The target is a transcriptional regulator, or one domain of it: MTANEQIIALVKPEYLKKIPKIFRKHATESTCKLIAREHVDLYKAFEDGEPTESQKQEMTDLINGIFEERMKKHKMM

The starting antibody Fv, numbered sequentially along each chain: VH: QVQLQESGPGLVKPSQTLSLTCSFSGFSRPLSDMGVGWIRQPSGKGLEWLAYIASNDNTYYNPSLKSRLTISKDTSKNQVSLKITSVTAADTAVYFCARVNWFAFDYWGQGTLVTVSS VL: DIQMTQSTSSLSASVGDRVTITCRASQRIGNGLAWYQQKPGKAVKLLIYYASRLRSGVPSRFSGSGSGTDYTLTISSLQQEDFATYFCQQPYSNPITFGQGTKLEIK

Predicted starting complex, target first:
């Protein structure tokens, strides 16, 4: 699995279901690009293929926090 | 100030290739993070979606037109392009580019008129 | 292809009226439906997305509702600047499709 595939797998399914299917890939990939720019060391752990359990939890909190903020901005929560 | 601006040839002869460019300014995120679509409107008619390119460069085309369409992104020029081959009078329309947010086309250009005429 | 039908192509109303524009999908769609406003010579504006979510900066007199196949855009008190053509749009499946448009004319 690629780093992006691993990171996207951590997103709560209910967040993804709210995004129209044709735009879903755009949403998830653009978020991974944001994480890669703004959280370089954490993203690199996933690129290297060996994130620790602490790093997996940190990424889980990060990406779901991004999706939550976006959903709240659009009043979907 | 966020803006999209379409650029096109104005007039194209039948059977030629129509080339359109969408330029972006004022966005806080780079074009490589953006999804961009093309929509057209023949005079006095509705909107027809043509194509969209996602942030991961996956392309999606209207199946009725797919064989004639190519959408591409040039991040170094901050531009998205659409080509339509083998044009006819039915391709005469105002052409819009638009950015995708996660849910809809949230910013549109003003459109550029393309007329296909001999 | 999912067809989006706006049964009314043109609608006349007066300033202050409550106006409802309808859109019907040829099959059930998710709640991803969007509404757009188009004025001559201007960029198209997104008004409503996800069927009922008002885009930031759009006046609160605009609202959207509906689910499944039947959707509405409502303008609660029509203003002079609301003269425009209104389109619904589904992004549920490829191809993305728009309604034919409803032109709102203010008397």
């Amino acid at each position: 699995m690629t780093a992006n595939e691993q990171i996207i797998a951590l997103v709560k399914p209910e967040y993804l279901k709210k995004i129209p299917k044709i735009f879903r890939k755009h949403a998830t990939e653009s978020t991974c690009k944001l994480i890669a720019r703004e959280h370089v060391d954490l993203y690199k752990a996933f690129e290297d293929g060996e994130p620790t359990e602490s790093q997996k939890q940190e990424m889980t909190d990060l990406i779901n926090g991004i999706f939550e903020e976006r959903m709240k901005k659009h009043k979907m929560m | 100030q966020v803006q999209l601006q379409e650029s096109g040839p104005g007039l194209v002869k039948p059977s030629q290739t129509l080339s359109l460019t969408c330029s972006f300014s004022g966005f806080s995120r780079p074009l490589s993070d953006m999804g961009v679509g093309w929509i057209r409107q023949p005079s006095g008619k509705g909107l027809e979606w043509l194509a969209y390119i996602a942030s991961n460069d996956n392309t999606y085309y209207n199946p009725s037109l797919k064989s004639r369409l190519t959408i591409s992104k040039d991040t170094s020029k901050n531009q998205v392009s659409l080509k339509i081959t083998s044009v006819t009078a039915a391709d005469t329309a105002v052409y819009f580019c638009a950015r995708v947010n996660w849910f809809a086309f949230d910013y549109w250009g003003q459109g550029t008129l393309v007329t296909v005429s001999s | 292809d999912i067809q989006m039908t706006q049964s009314t192509s043109s609608l006349s109303a007066s300033v202050g009226d409550r106006v409802t524009i309808t859109c019907r999908a040829s099959q059930r769609i998710g709640n991803g439906l969007a509404w757009y406003q188009q004025k001559p010579g201007k960029a198209v504006k997104l008004l409503i997305y996800y069927a009922s979510r008002l885009r930031s900066g759009v006046p609160s007199r605009f609202s959207g509702s509906g689910s499944g196949t039947d959707y509405t855009l409502t303008i609660s008190s029509l203003q002079q600047e609301d003269f425009a053509t209104y389109f619904c749009q589904q992004p549920y499946s490829n191809p993305i499709t728009f309604g034919q448009g409803t032109k709102l004319e203010i008397k």

All structures here are modeled, so every effect on binding is a prediction rather than a measurement.

The first trial, heavy A104->L + light Y49->V, is disfavored by the calculation relative to the starting design. Light Y49 hydrogen bonds to target H74 and lies against H74 and M76, whereas valine reaches only target K75. Heavy L104 finds no steady partner, and neighboring heavy F103 trades target M71 and H74 for F23.

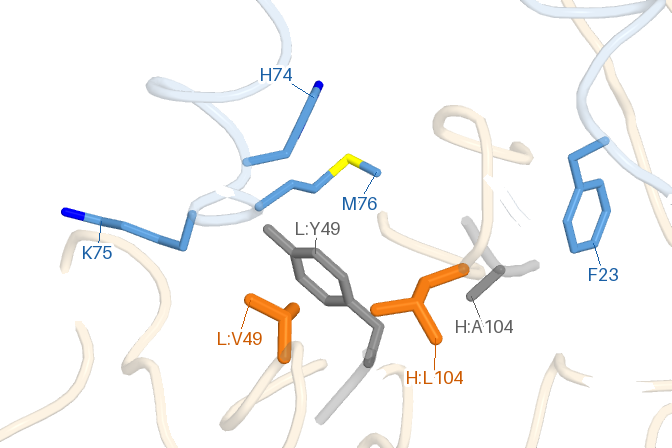
Light Y49->V + heavy A104->L near target F23, H74, K75 and M76, with old side chains gray, new ones orange and target residues blue. Throughout, dashed lines are the polar contacts of just the one model drawn; the text follows the consensus of the predictions, so the two can differ.

Heavy S32->Q + heavy N56->D + heavy F103->H is strongly disfavored against the start. Heavy F103 covers target I19, M71, H74 and M76; the more polar histidine keeps only H74, probably a poor match for this greasy patch. Heavy D56 gains a salt bridge to target K25 but sits near acidic E29, while heavy Q32 keeps the backbone bond to target K33.

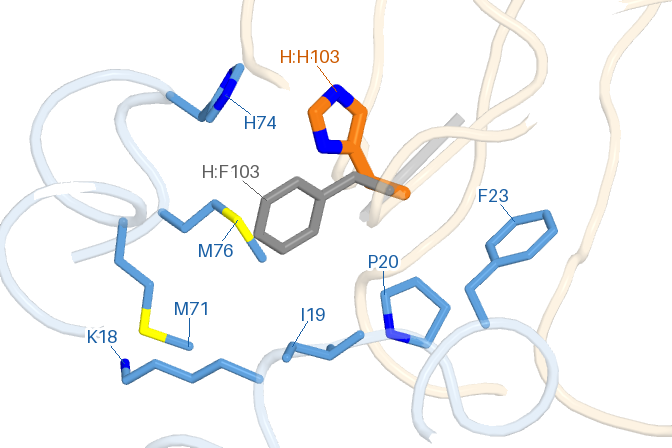
Heavy F103->H with target I19, M71, H74 and M76.

The calculation strongly disfavors heavy G35->S + heavy V100->E. The complex cannot be modeled reliably, so the new contacts are unknown. Heavy G35 only grazes target H26, but heavy V100 rests on target F23, where burying a charge would plausibly be costly.

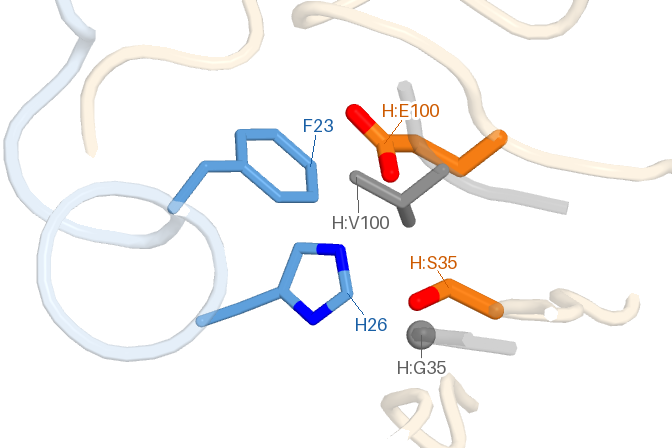
Heavy V100->E + heavy G35->S with target F23 and H26.

Heavy A54->D + light N94->F is strongly favored and becomes the best design so far. Light F94 packs against target I22, which asparagine hardly reached, and light P91 now meets I22 too. Heavy D54 stays on target H26 despite nearby acidic E29. Better nonpolar cover of target I22 is the likelier explanation, though the swaps are not tested separately.

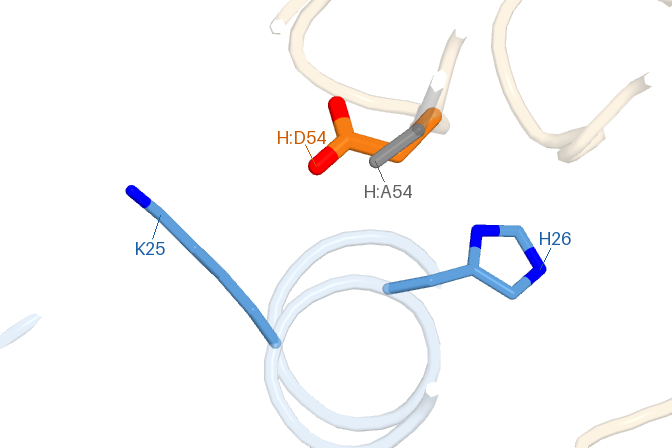
Heavy A54->D with target K25 and H26.

Heavy G35->Q + heavy Y52->P + light Y49->R is strongly disfavored against that design. Proline gives up the contact of heavy Y52 with target F23. Heavy Q35 reaches target H26, but heavy S55 loses its hydrogen bonds there, suggesting crowding or a shifted loop. Light R49 still engages target H74 and adds M76.

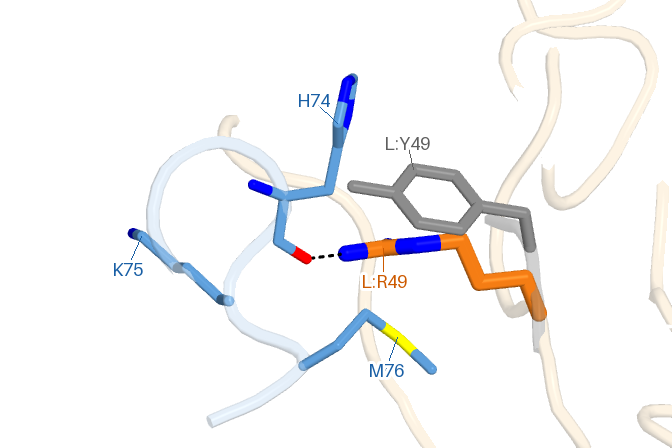
Light Y49->R with target H74, K75 and M76.

With heavy G35->A + heavy S55->V + light G32->D, the design is favored, and all three swaps carry forward. Heavy A35 sets a methyl against target H26. Heavy V55 exchanges several hydrogen bonds for packing along target H26, E29, S30 and K33. Light D32 meets target P20 and bonds to the K21 backbone. These modest enlargements seem to fill spare room.

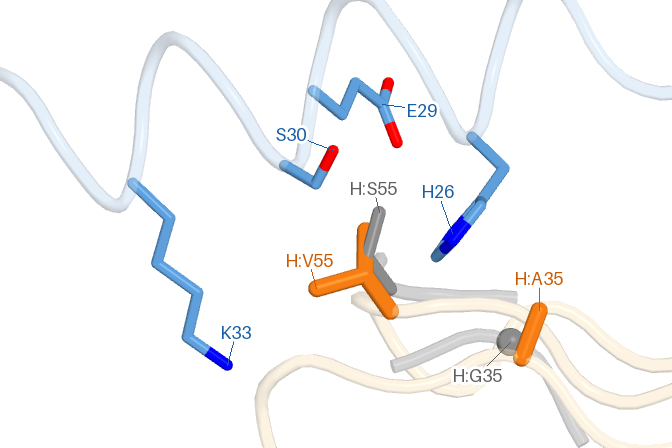
Heavy S55->V + heavy G35->A with target H26, E29, S30 and K33.

Heavy V100->W + heavy A104->W + light Y92->W is disfavored by a wide margin. Heavy W100 adds target P20 to its F23 contact, but heavy F105 loses F23 and heavy V55 loses target H26, as though the bulk displaces them. Heavy W104 only skims target M76, and light W92 lies on target K21 as tyrosine did.

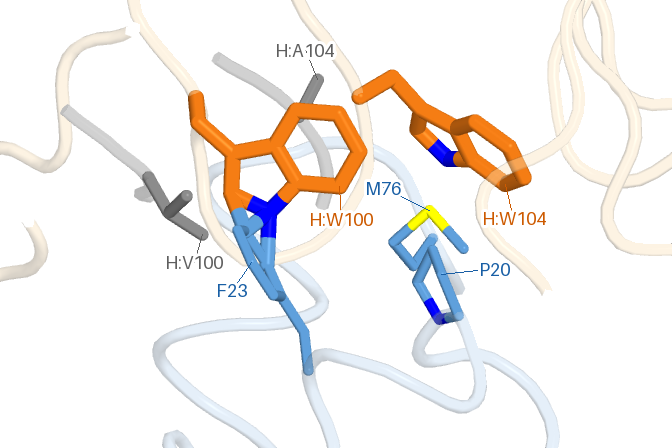
Heavy V100->W + heavy A104->W with target P20, F23 and M76.

Heavy R29->E + light R53->I + light P91->L is favored and becomes the best design so far. The heavy swap removes a positive charge near target R37, presumably easing repulsion. Light L91 retains target P20, I22 and F23 and adds a backbone hydrogen bond with K21. Light I53 lies on target K75 instead of M76, and heavy D33 gains a salt bridge to target K33.

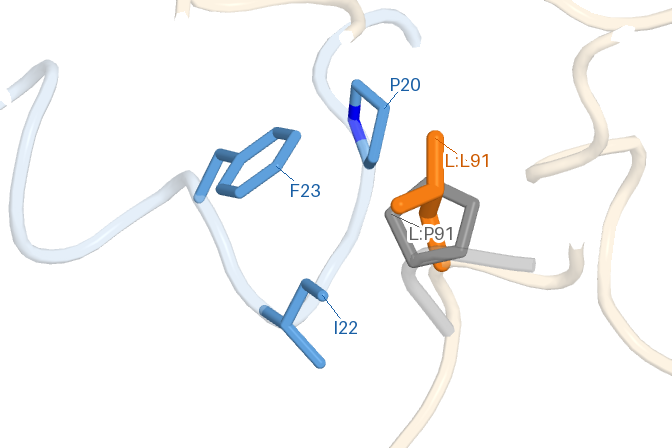
Light P91->L with target P20, I22 and F23.

Heavy D33->N + heavy F103->K + light Y92->E is strongly disfavored. Neutral heavy N33 loses the salt bridges to target K33 and R37, and charged heavy K103 lets go of nonpolar target I19, P20 and M76. A new salt bridge from light E92 to target K21 evidently cannot compensate.

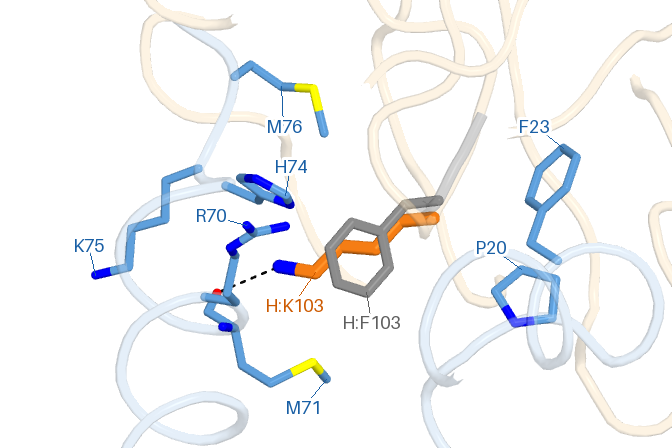
Heavy F103->K with target P20, M71, H74 and M76.

For heavy N101->L + heavy F105->E + light R55->V, the calculation is strongly unfavorable. Heavy E105 scarcely reaches target F23, replacing aromatic packing with a charge that probably suits the site poorly. Heavy L101 adds target R70, and light V55 loses a marginal contact with target K75. Hydrogen bonds to target E29 and S30 also disappear.

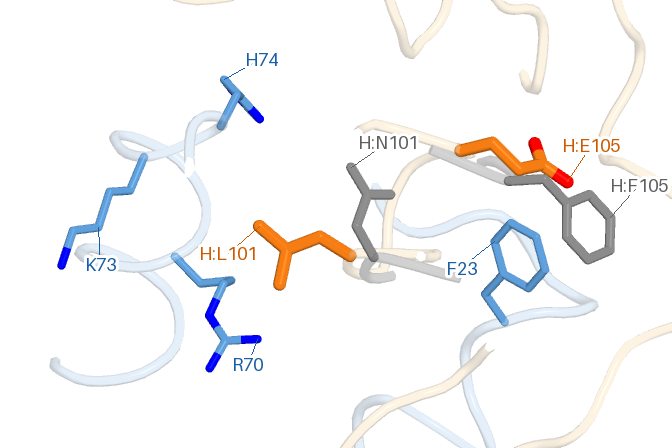
Heavy N101->L + heavy F105->E with target F23, R70 and H74.

Heavy M34->Y + heavy Y52->L + light I53->A is disfavored. Heavy L52 still meets target F23, and heavy Y34 stays at the fringe of target H26. Light A53 loses target K75, while the heavy D33 bridge to target K33 and the heavy W102 bond to target S30 vanish. The contacts single out no swap.

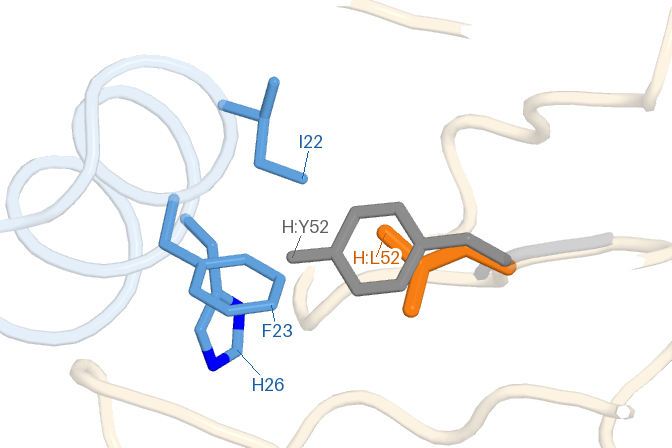
Heavy Y52->L with target I22, F23 and H26.

Heavy D33->S + heavy Y60->V + heavy N101->P is also disfavored. Serine cannot keep the salt bridges to target K33 and R37, a likely cost. Heavy P101 trades packing on target H74 for a backbone bond to H26, and heavy V60 loses only a faint touch on target K25.

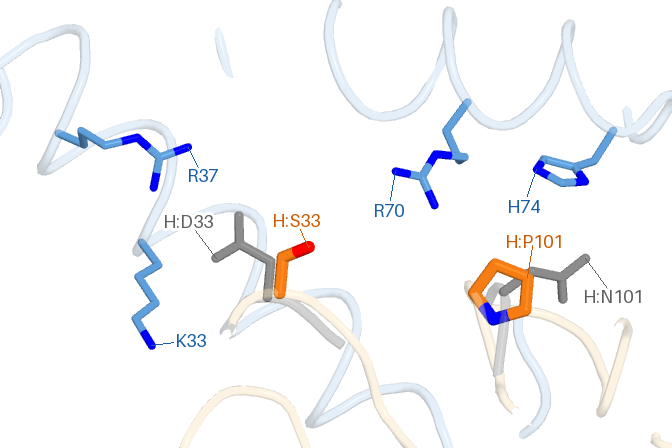
Heavy D33->S + heavy N101->P with target K33, R37, R70 and H74.

Heavy V100->I + heavy W102->Y + light L91->W comes out strongly disfavored. Heavy Y102 hydrogen bonds to target S30 and R70 but misses I19 and F67, which the larger indole covers. Light W91 keeps its packing yet loses the backbone bonds with target K21 and I22. Either loss could matter; heavy I100 stays on target F23.

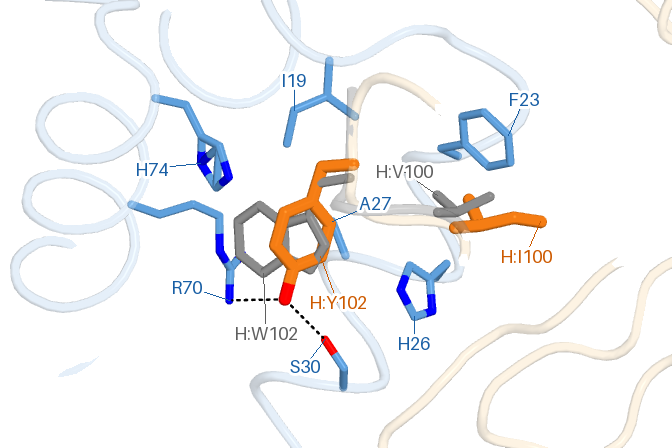
Heavy W102->Y + heavy V100->I with target I19, F23, A27, S30 and R70.

Light D32->H + light L91->R is disfavored. Light H32 bonds to the backbone of target K17 instead of K21. Light R91 preserves leucine's packing but drops the backbone bonds with target K21 and I22, and its charge may be unwelcome beside this lysine-rich stretch.

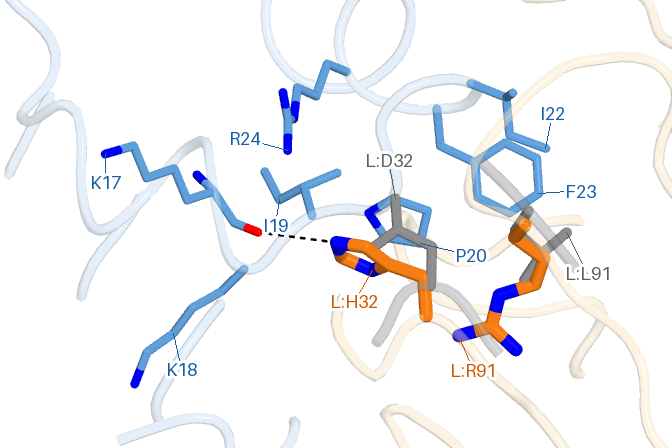
Light L91->R + light D32->H with target K17, P20, I22 and F23.

Heavy D54->Y + heavy N58->S is neither favored nor disfavored, and is not kept. Tyrosine lies across target K25 and H26 and removes a negative charge near E29. However, heavy S58 and N56 lack the earlier hydrogen bonds to target E29, so gains and losses may cancel.

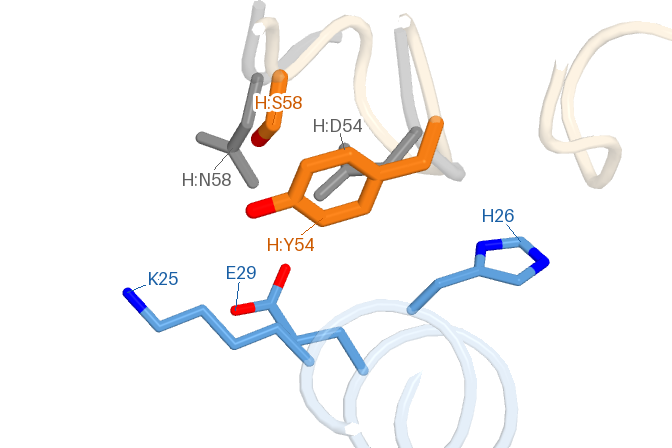
Heavy D54->Y + heavy N58->S with target K25, H26 and E29.

Heavy Y52->V + heavy A104->M + light I96->L is disfavored by the calculation. Heavy V52 falls short of target F23, and heavy F105 loses it too. Heavy M104 makes only glancing contacts and may disturb its loop, since leucine and tryptophan there accompany the same heavy F105 loss. Light L96 keeps target I22.

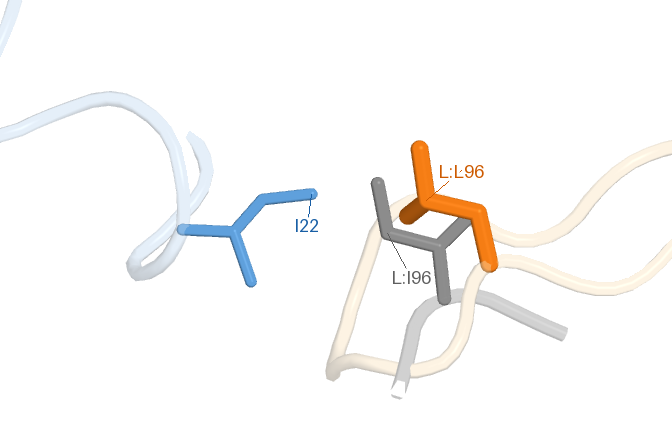
Light I96->L with target I22.

Heavy D33->N + heavy N58->I + heavy F103->M is disfavored. Heavy M103 preserves most of the nonpolar packing, missing only target M71. The other swaps remove the salt bridges to target K33 and R37 and a hydrogen bond to target E29, which may be the larger cost.

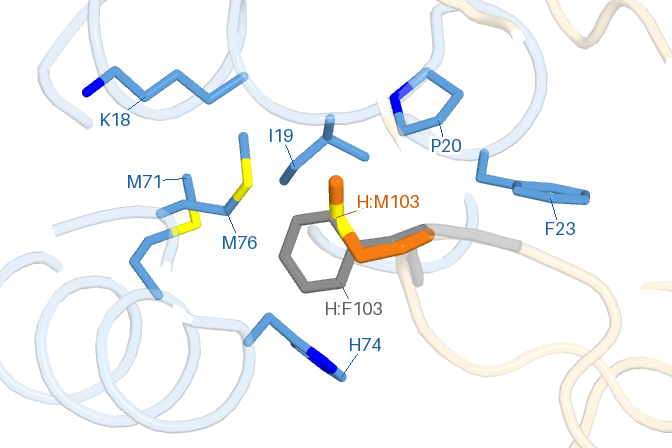
Heavy F103->M with target I19, P20, M71, H74 and M76.

Heavy D54->Y + heavy N58->S + light Y92->D comes out about level with the best design so far and is not kept. The heavy pair again gains target K25 and loses bonds to E29. Light D92 replaces packing on target K21 with a salt bridge, apparently an even exchange.

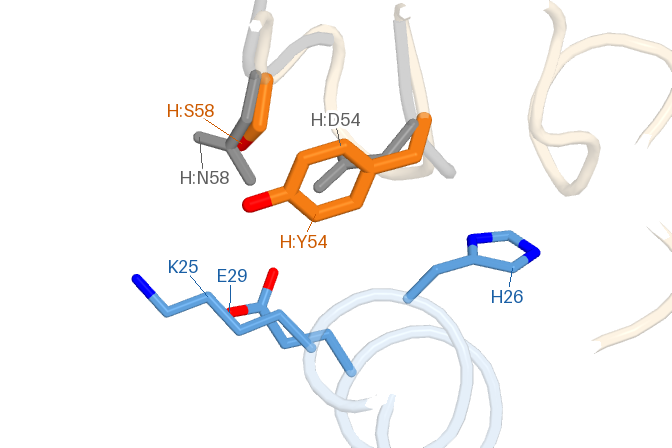
Heavy D54->Y + heavy N58->S beside target K25, H26 and E29.

The best design overall, strongly favored over the start, carries heavy R29->E + G35->A + A54->D + S55->V and light G32->D + R53->I + P91->L + N94->F: VH: QVQLQESGPGLVKPSQTLSLTCSFSGFSEPLSDMAVGWIRQPSGKGLEWLAYIDVNDNTYYNPSLKSRLTISKDTSKNQVSLKITSVTAADTAVYFCARVNWFAFDYWGQGTLVTVSS VL: DIQMTQSTSSLSASVGDRVTITCRASQRIGNDLAWYQQKPGKAVKLLIYYASILRSGVPSRFSGSGSGTDYTLTISSLQQEDFATYFCQQLYSFPITFGQGTKLEIK

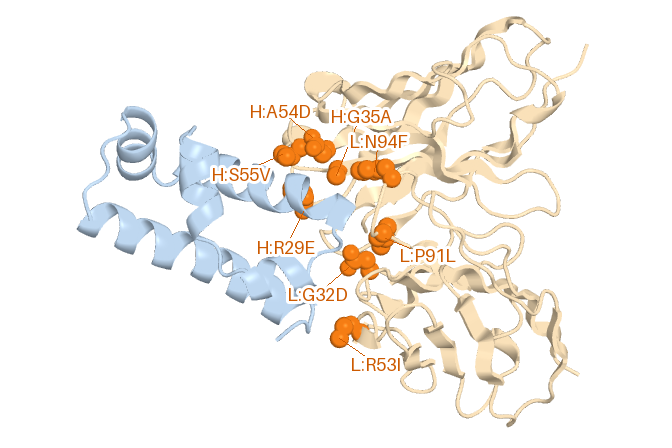
The final complex, with the target pale blue, the binder pale orange and side chains that differ from the start as orange spheres.

The predictions favor nonpolar cover over target I19, P20, I22 and F23, extending to F67, M71 and M76. Aromatics at heavy 52, 102, 103 and 105 and light 49 and 94 supply it, along with valine at heavy 100 and leucine at light 91. Around this core, they favor aspartate at heavy 33 facing target K33 and R37, compact nonpolar residues at heavy 35 and 55 against target H26, and hydrogen bonds from light 32 and 91 to the target backbone around K21. Heavy 54 and 58 and light 92 tolerate some variety.

Because the swaps come in groups, each preference is an inference. The calculation argues against charges at heavy 100, 103 and 105, bulk at heavy 104, smaller residues at heavy 52 and 102, arginine or tryptophan at light 91, and losing the acid at heavy 33.